Shaping a minibinder against a hemerythrin domain

The surface we want to cover is a long, mostly helical face of a hemerythrin HHE cation binding domain-containing protein. Leucines and aromatic rings lie along it, among histidines, arginines and aspartates. Our binder has 65 residues and lays two helices against this face.

Target sequence: MVTSPIQQPTAVLPSAAGDLRALGRAPATGPRWRERLLTDLDPVRRGFTEHVRVTEGAGGHYADLVRAAPRLDRGVRLLVGEHAAISAALAALQHAVHLPGVSAAEVRARTRDLLRALDRHRRLGAHLLWEAYQADLGGED

Starting binder: MKKFLKFLIDYFKSYINFGKSLLKMIKYLSPDDDDDDLDDFEDAIEDWAEEYKFFKKIYKKKKKK

Structure prediction before any mutation:
Amino acid sequence: MVTSPIQQPTAVLPSAAGDLRALGRAPATGPRWRERLLTDLDPVRRGFTEHVRVTEGAGGHYADLVRAAPRLDRGVRLLVGEHAAISAALAALQHAVHLPGVSAAEVRARTRDLLRALDRHRRLGAHLLWEAYQADLGGED
Amino acid sequence: MKKFLKFLIDYFKSYINFGKSLLKMIKYLSPDDDDDDLDDFEDAIEDWAEEYKFFKKIYKKKKKK
């Protein structure tokens, strides 16, 4: 059930400068860009949900990581926080694509922010996994 | 030890796919592209792929002993 408790109709009151900019602004993308984006975004959302499950879920890799290298617990907590933030941003982006008042430029900017967040998250996660691998070197040798 | 290395490899592969999908969306949303960040994102994804190849090679070497 989608209910917008904040606003009924969104009436954009014209101002001379605002209206001229809106009227003169052509879409940066082709038609049906919203439909295209929802199609492309869906597997990213499902894949990231699965990533969260296999890492921080019960018996997941992050539990193994902290067990092998307890000093990394704080880093794992940061990764979990980033999971929550990225999941929320993906959900918000998908919601925004449904909103007729949200421009292609705003969606593009949010997608760029997501890519930056994923890069940062990848770097931290890879660093912690590598440290756990190195700490476990004596276990099999 | 093999467990973390295997997960690290799968971790990079997942992020390469996420990054490529998001970059495709950015390019689609900006056909009049004057965004200098696109080259940086493309370079970053290529670096992710090189890291993946590196760890894959280490994993194969350790599997052989």

Every structure and binding effect here is calculated, and none has been measured. Mutations are always in the binder, and the residues they contact belong to the target. We compare each mutant with the reference, the best design up to that point.

We begin in the first helix with leucine 22 to isoleucine, which is predicted to leave the stability of the complex about the same. The leucine rests against the target's Thr111, Leu114, Leu115 and Leu118. Isoleucine loses the threonine but keeps the leucines, so this greasy patch seems to accept either shape. The reference stays.

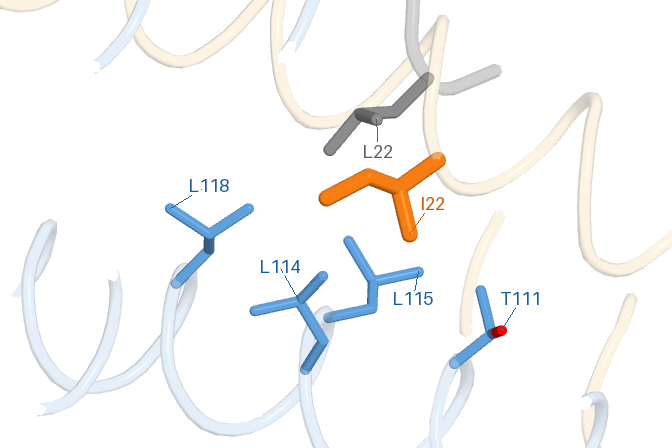
Leucine 22 to isoleucine beside target Thr111, Leu114, Leu115 and Leu118, with the old side chain gray, the new one orange and target residues blue. Dashes in these pictures mark polar contacts in a single prediction; the text follows the consensus of the predictions, so the two can differ.

Next come tyrosine 28 to glycine and lysine 62 to glutamate, together predicted to destabilize the complex. The tyrosine lies against the target's Trp33, Arg36 and Leu37, whereas glycine only grazes Arg36. Binder Glu62 adds a hydrogen bond to Tyr133. Losing the ring, and placing a flexible glycine in a helix, may outweigh that bond, though the mutations are not tested apart.

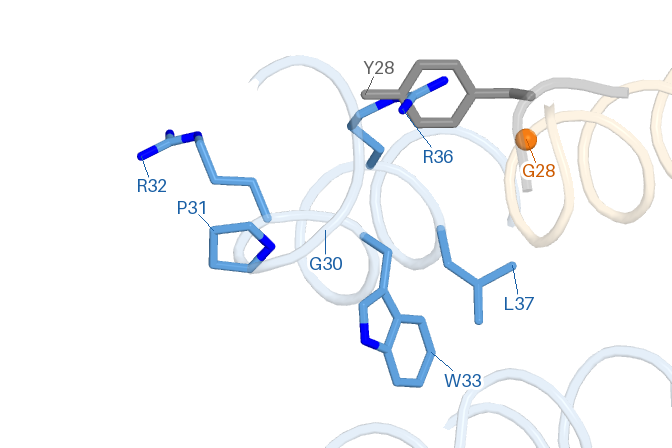
Tyrosine 28 to glycine, with target Trp33, Arg36 and Leu37.

Combining leucine 5 to isoleucine with glycine 19 to tryptophan is predicted to destabilize the complex severely. Position 5 loses its hold on target Tyr133. At position 19, where glycine just brushes Leu115, the tryptophan meets Leu118, and the binder settles differently on the target. The large ring may have too little room, but either mutation could contribute.

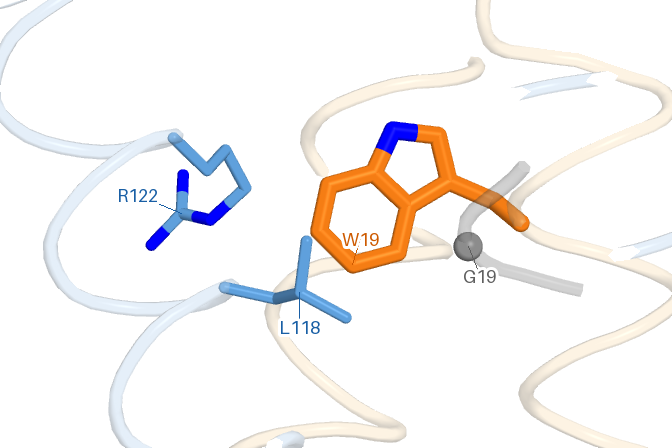
Glycine 19 to tryptophan near target Leu118 and Arg122, with the old binder superposed on the new model.

Now take tyrosine 11 to histidine, which is predicted to stabilize the complex. The tyrosine touches the target's His51, Arg122, Gly125, Ala126 and Leu129, and hydrogen bonds to the backbone of His121. Histidine keeps His51 and Leu129, reaches Thr55, and hydrogen bonds to His61. A smaller polar ring may fit this histidine-lined spot more comfortably. This mutant becomes the reference.

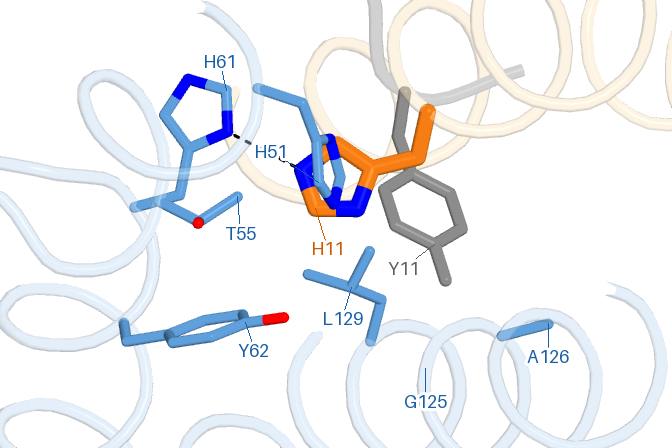
Tyrosine 11 to histidine among target His51, Thr55, His61 and Leu129.

In the loop between the helices, serine 30 to aspartate has essentially no predicted effect on stability. Serine skims the target here, while aspartate forms a salt bridge with Arg108. An exposed charge pair may gain little over the same charges surrounded by water. We keep the serine.

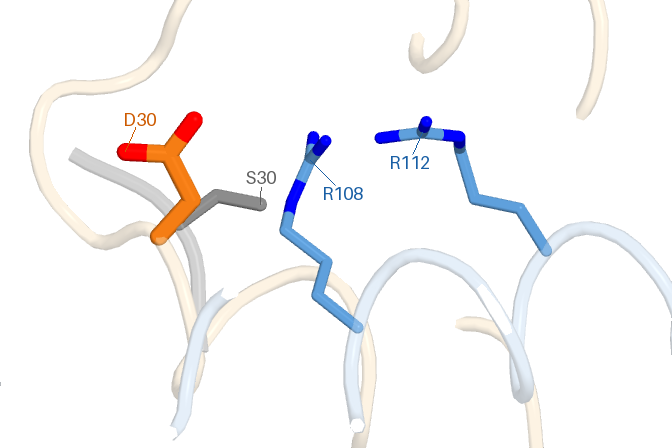
Serine 30 to aspartate near target Arg108 and Arg112.

With tyrosine 15 to glutamate and glycine 19 to valine, the prediction is a strongly destabilized complex. The tyrosine sits among the target's His51, Leu118, His121 and Arg122, hydrogen bonding to both histidines. The mutant cannot be placed reliably, so we have no new contacts to read. Replacing an enclosed ring with a charge could be costly, as could crowding position 19.

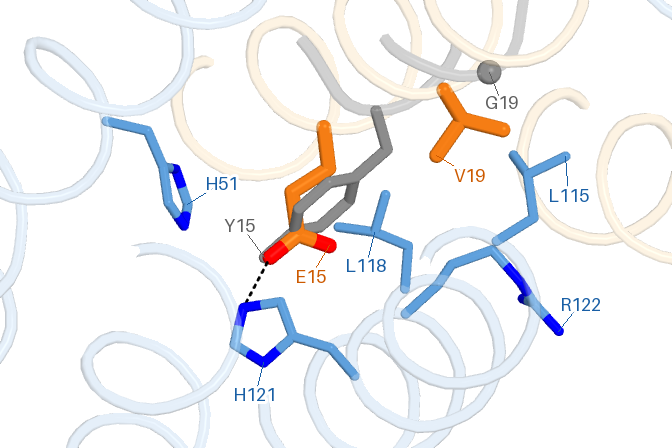
Tyrosine 15 to glutamate and glycine 19 to valine, with target His51, Leu115, Leu118, His121 and Arg122.

Tyrosine 28 to phenylalanine, paired with tryptophan 48 to tyrosine in the second helix, is predicted to destabilize the complex. The ring at 28 keeps target Arg36 and trades Leu37 for Trp33. At 48, tyrosine preserves the hydrogen bond to Asp119 and the contact with Arg122, but no longer lies against Leu118 or Asp119. The smaller ring may cover too little, although this pair cannot establish that.

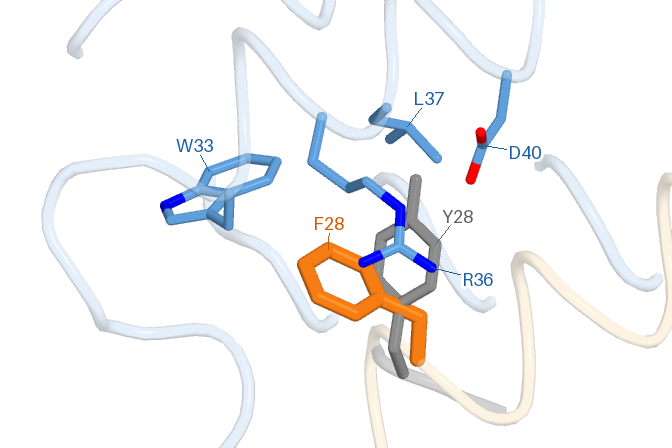
Tyrosine 28 to phenylalanine, with target Trp33, Arg36, Leu37 and Asp40.

The pair glycine 19 to glutamate and serine 30 to glutamine is predicted to make the complex less stable. Glutamine, like serine, hardly engages the target. The glutamate gains a salt bridge to Arg122 but brings its negative charge close to Asp119. The binder moves, and its Trp48 loses Asp119. Every mutant that fills position 19 fares worse, suggesting that space is tight, though each carries another mutation.

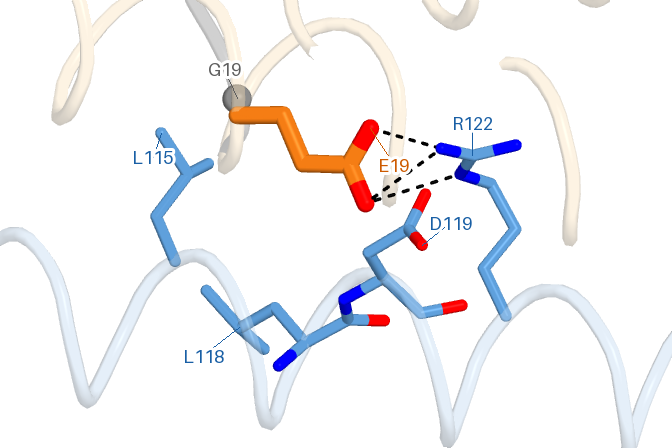
Glycine 19 to glutamate beside target Leu115, Leu118, Asp119 and Arg122.

On its own, phenylalanine 18 to leucine is predicted to destabilize the complex. Both side chains touch the target's Gly47, Phe48 and Leu118, and leucine exchanges His51 for Val44. The contacts say little about the loss, but a broad, flat ring probably covers the surface over that glycine better.

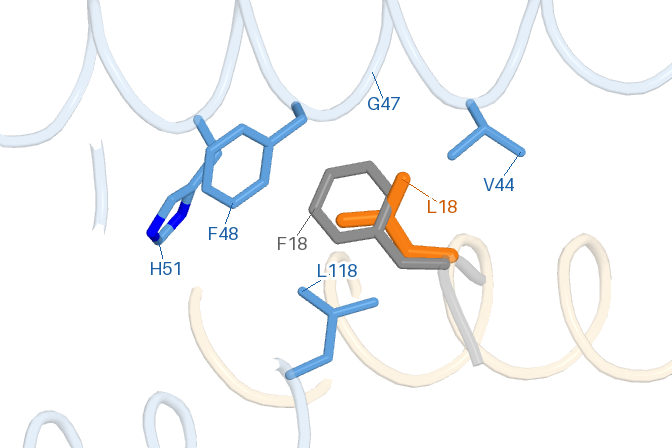
Phenylalanine 18 to leucine, with target Val44, Gly47, Phe48, His51 and Leu118.

Further along the helix, methionine 25 to asparagine is predicted to destabilize the complex sharply. Methionine reaches the target's Leu37, Asp40, Leu41 and Thr111, while asparagine retains only Leu37. A short, polar amide presumably leaves this largely hydrophobic pocket unfilled and is costly to take out of water.

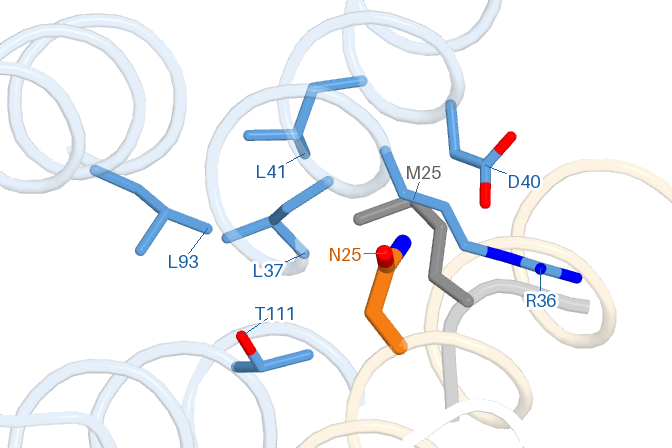
Methionine 25 to asparagine, with target Leu37, Asp40, Leu41 and Thr111.

Methionine 1 to serine, made with methionine 25 to isoleucine, is predicted to stabilize the complex. Serine gives up the target's Tyr133 and Leu137, but adds a hydrogen bond to Asp136 alongside the existing backbone one. Isoleucine keeps all the pocket contacts at 25 with a less flexible side chain, which may cost less to hold still. Either could supply the gain, and both enter the reference.

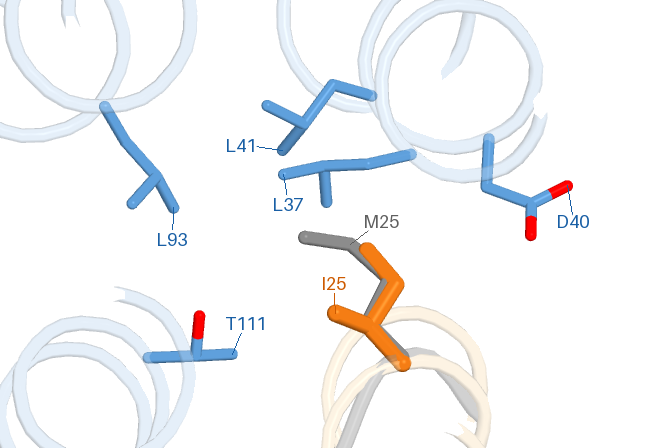
Methionine 25 to isoleucine, with target Leu37, Asp40, Leu41 and Thr111.

For leucine 8 to lysine with leucine 29 to phenylalanine, we see a large predicted destabilization. Lysine keeps target Leu129 but loses Ala126, and puts a charge on a nonpolar patch. Phenylalanine adds Leu37 and Ala104 to the leucine's contacts with Trp33, Val107 and Arg108. The lysine is a plausible cause, though the larger ring could also strain the fit.

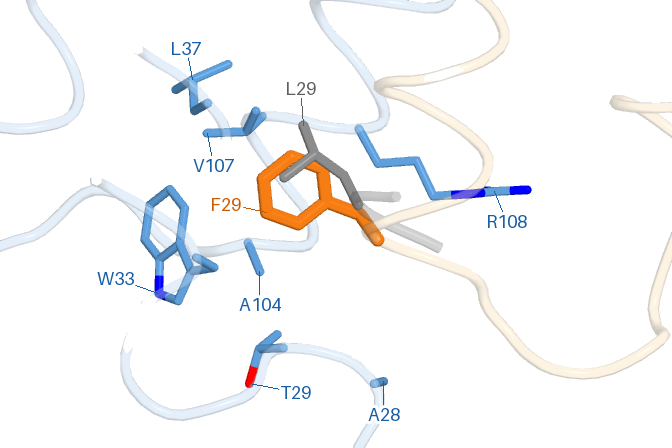
Leucine 29 to phenylalanine among target Trp33, Leu37, Ala104, Val107 and Arg108.

Lysine 3 to leucine and leucine 8 to tyrosine are jointly predicted to destabilize the complex. Position 3 loses its salt bridge to target Asp64 and finds no lasting replacement. Tyrosine touches Ala126 and Leu129 just as leucine does, while binder Phe4 loses Asp64, Tyr133 and Asp136. The missing charge pair, the added bulk, or both may loosen this end of the helix.

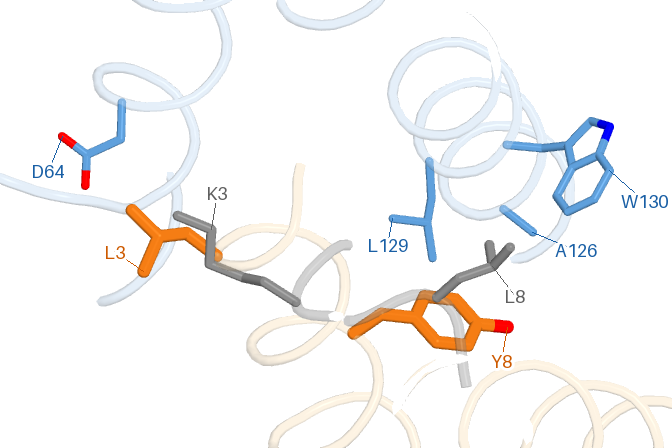
Leucine 8 to tyrosine and lysine 3 to leucine, with target Asp64, Ala126, Leu129 and Trp130.

In the second helix, glutamate 51 to glutamine leaves the predicted stability roughly unchanged. The salt bridge to target Arg122 gives way to a faint contact, which suggests that this charge pair contributes little. The reference keeps its glutamate.

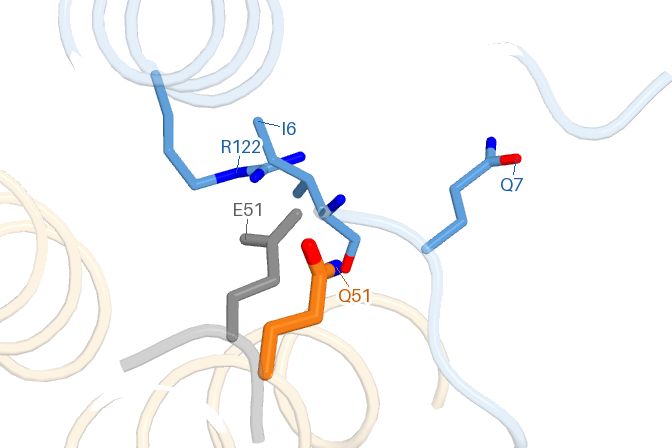
Glutamate 51 to glutamine near target Arg122.

Together, serine 1 to tyrosine and isoleucine 25 to asparagine are predicted to destabilize the complex greatly. Tyrosine loses the hydrogen bonds to target Asp136, asparagine loses Leu41 and Thr111, and the binder changes position. We have already seen asparagine alone do large predicted damage at 25, so it may explain much of this result.

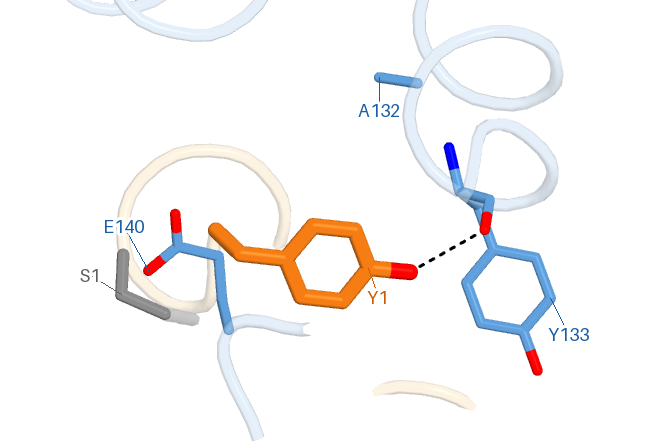
Serine 1 to tyrosine near target Ala132, Tyr133 and Glu140, with the old binder superposed on the new model.

Now consider phenylalanine 12 to tyrosine and tyrosine 15 to phenylalanine, a swap predicted to stabilize the complex. Position 12 keeps target Ala126 and gains a hydrogen bond to Arg122. Position 15 gives up its hydrogen bonds to His51 and His121, yet its ring keeps the same neighbors. A hydroxyl may be more useful at 12 than at 15, but we cannot divide the credit. Both mutations are carried forward.

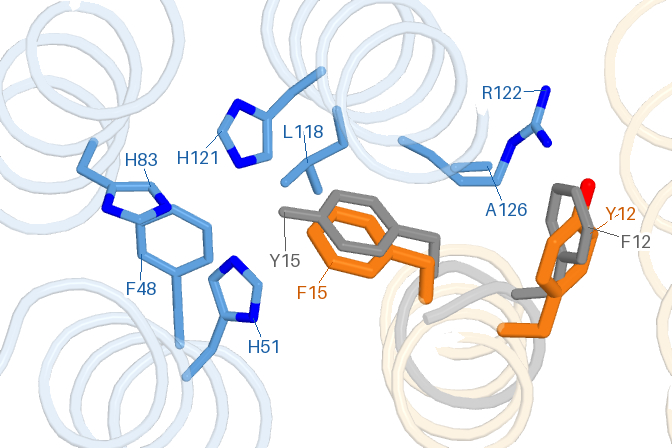
Tyrosine 15 to phenylalanine and phenylalanine 12 to tyrosine, with target His51, Leu118, His121, Arg122 and Ala126.

On this reference, tyrosine 28 to phenylalanine with tryptophan 48 to tyrosine is predicted to destabilize the complex heavily. Here binder Tyr28 hydrogen bonds to the target's Asp40 and to the backbone of Arg36 and Leu37, and phenylalanine keeps none of those bonds. Tyrosine at 48 touches Arg122 and Ala126 but loses Asp119. Those lost bonds may be why the pair costs more than before.

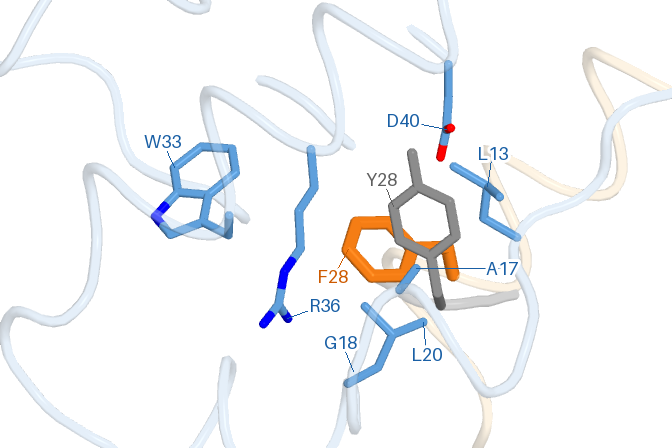
Tyrosine 28 to phenylalanine, with target Trp33, Arg36 and Asp40.

Tryptophan 48 to tyrosine by itself is also predicted to destabilize the complex severely. Tyrosine stays against target Arg122 but loses both the hydrogen bond and the packing with Asp119. So this mutation is sufficient for a large loss. Since tyrosine keeps that bond in an earlier mutant that still fares worse, the breadth of the indole ring probably matters too.

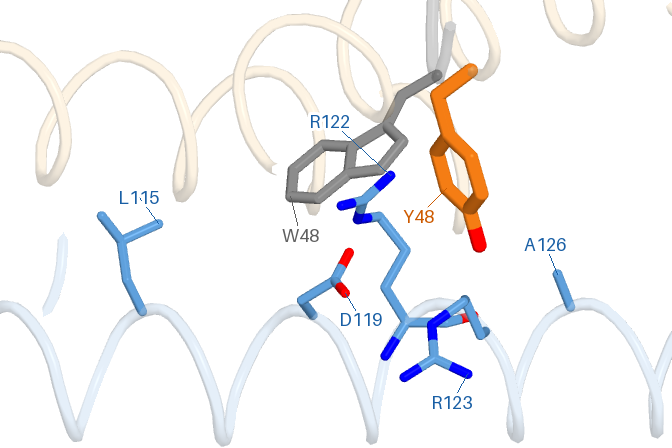
Tryptophan 48 to tyrosine near target Leu115, Asp119 and Arg122.

The best design overall therefore carries Ser1, His11, Tyr12, Phe15 and Ile25. Its interface is modelled with confidence, and its complex is predicted to be far more stable than the starting one.

Final binder: SKKFLKFLIDHYKSFINFGKSLLKIIKYLSPDDDDDDLDDFEDAIEDWAEEYKFFKKIYKKKKKK

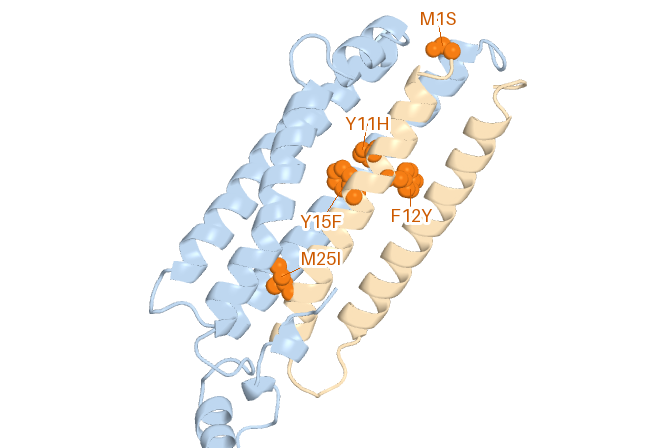
The whole final complex, with the target pale blue, the binder pale orange and side chains that differ from the start as orange spheres.

So what does this target want? The predictions favor a hydrophobic stripe along the binder's first helix: leucine at 8 against Ala126 and Leu129, phenylalanine at 15 beside His51 and His121, phenylalanine at 18 over Gly47 and Phe48, leucine or isoleucine at 22, and a nonpolar side chain such as isoleucine at 25 against Leu37 and Leu41. On the second helix, they favor tryptophan at 48, against Asp119 and Arg122.

Among polar groups, they favor histidine at 11, which in the final model hydrogen bonds to the backbone of the target's Arg122 and Ala126. With less certainty, because the evidence comes from paired mutations, they support lysine at 3 for Asp64, tyrosine at 12 for Arg122, tyrosine at 28 for Asp40, and glycine at 19.

The predictions argue against asparagine at 25 and against shrinking the rings at 18 or 48, and more tentatively against charges at 8 or 15 and bulk at 19. Salt bridges from positions 30 and 51 make little predicted difference, so the side chains that fill this surface deserve attention first.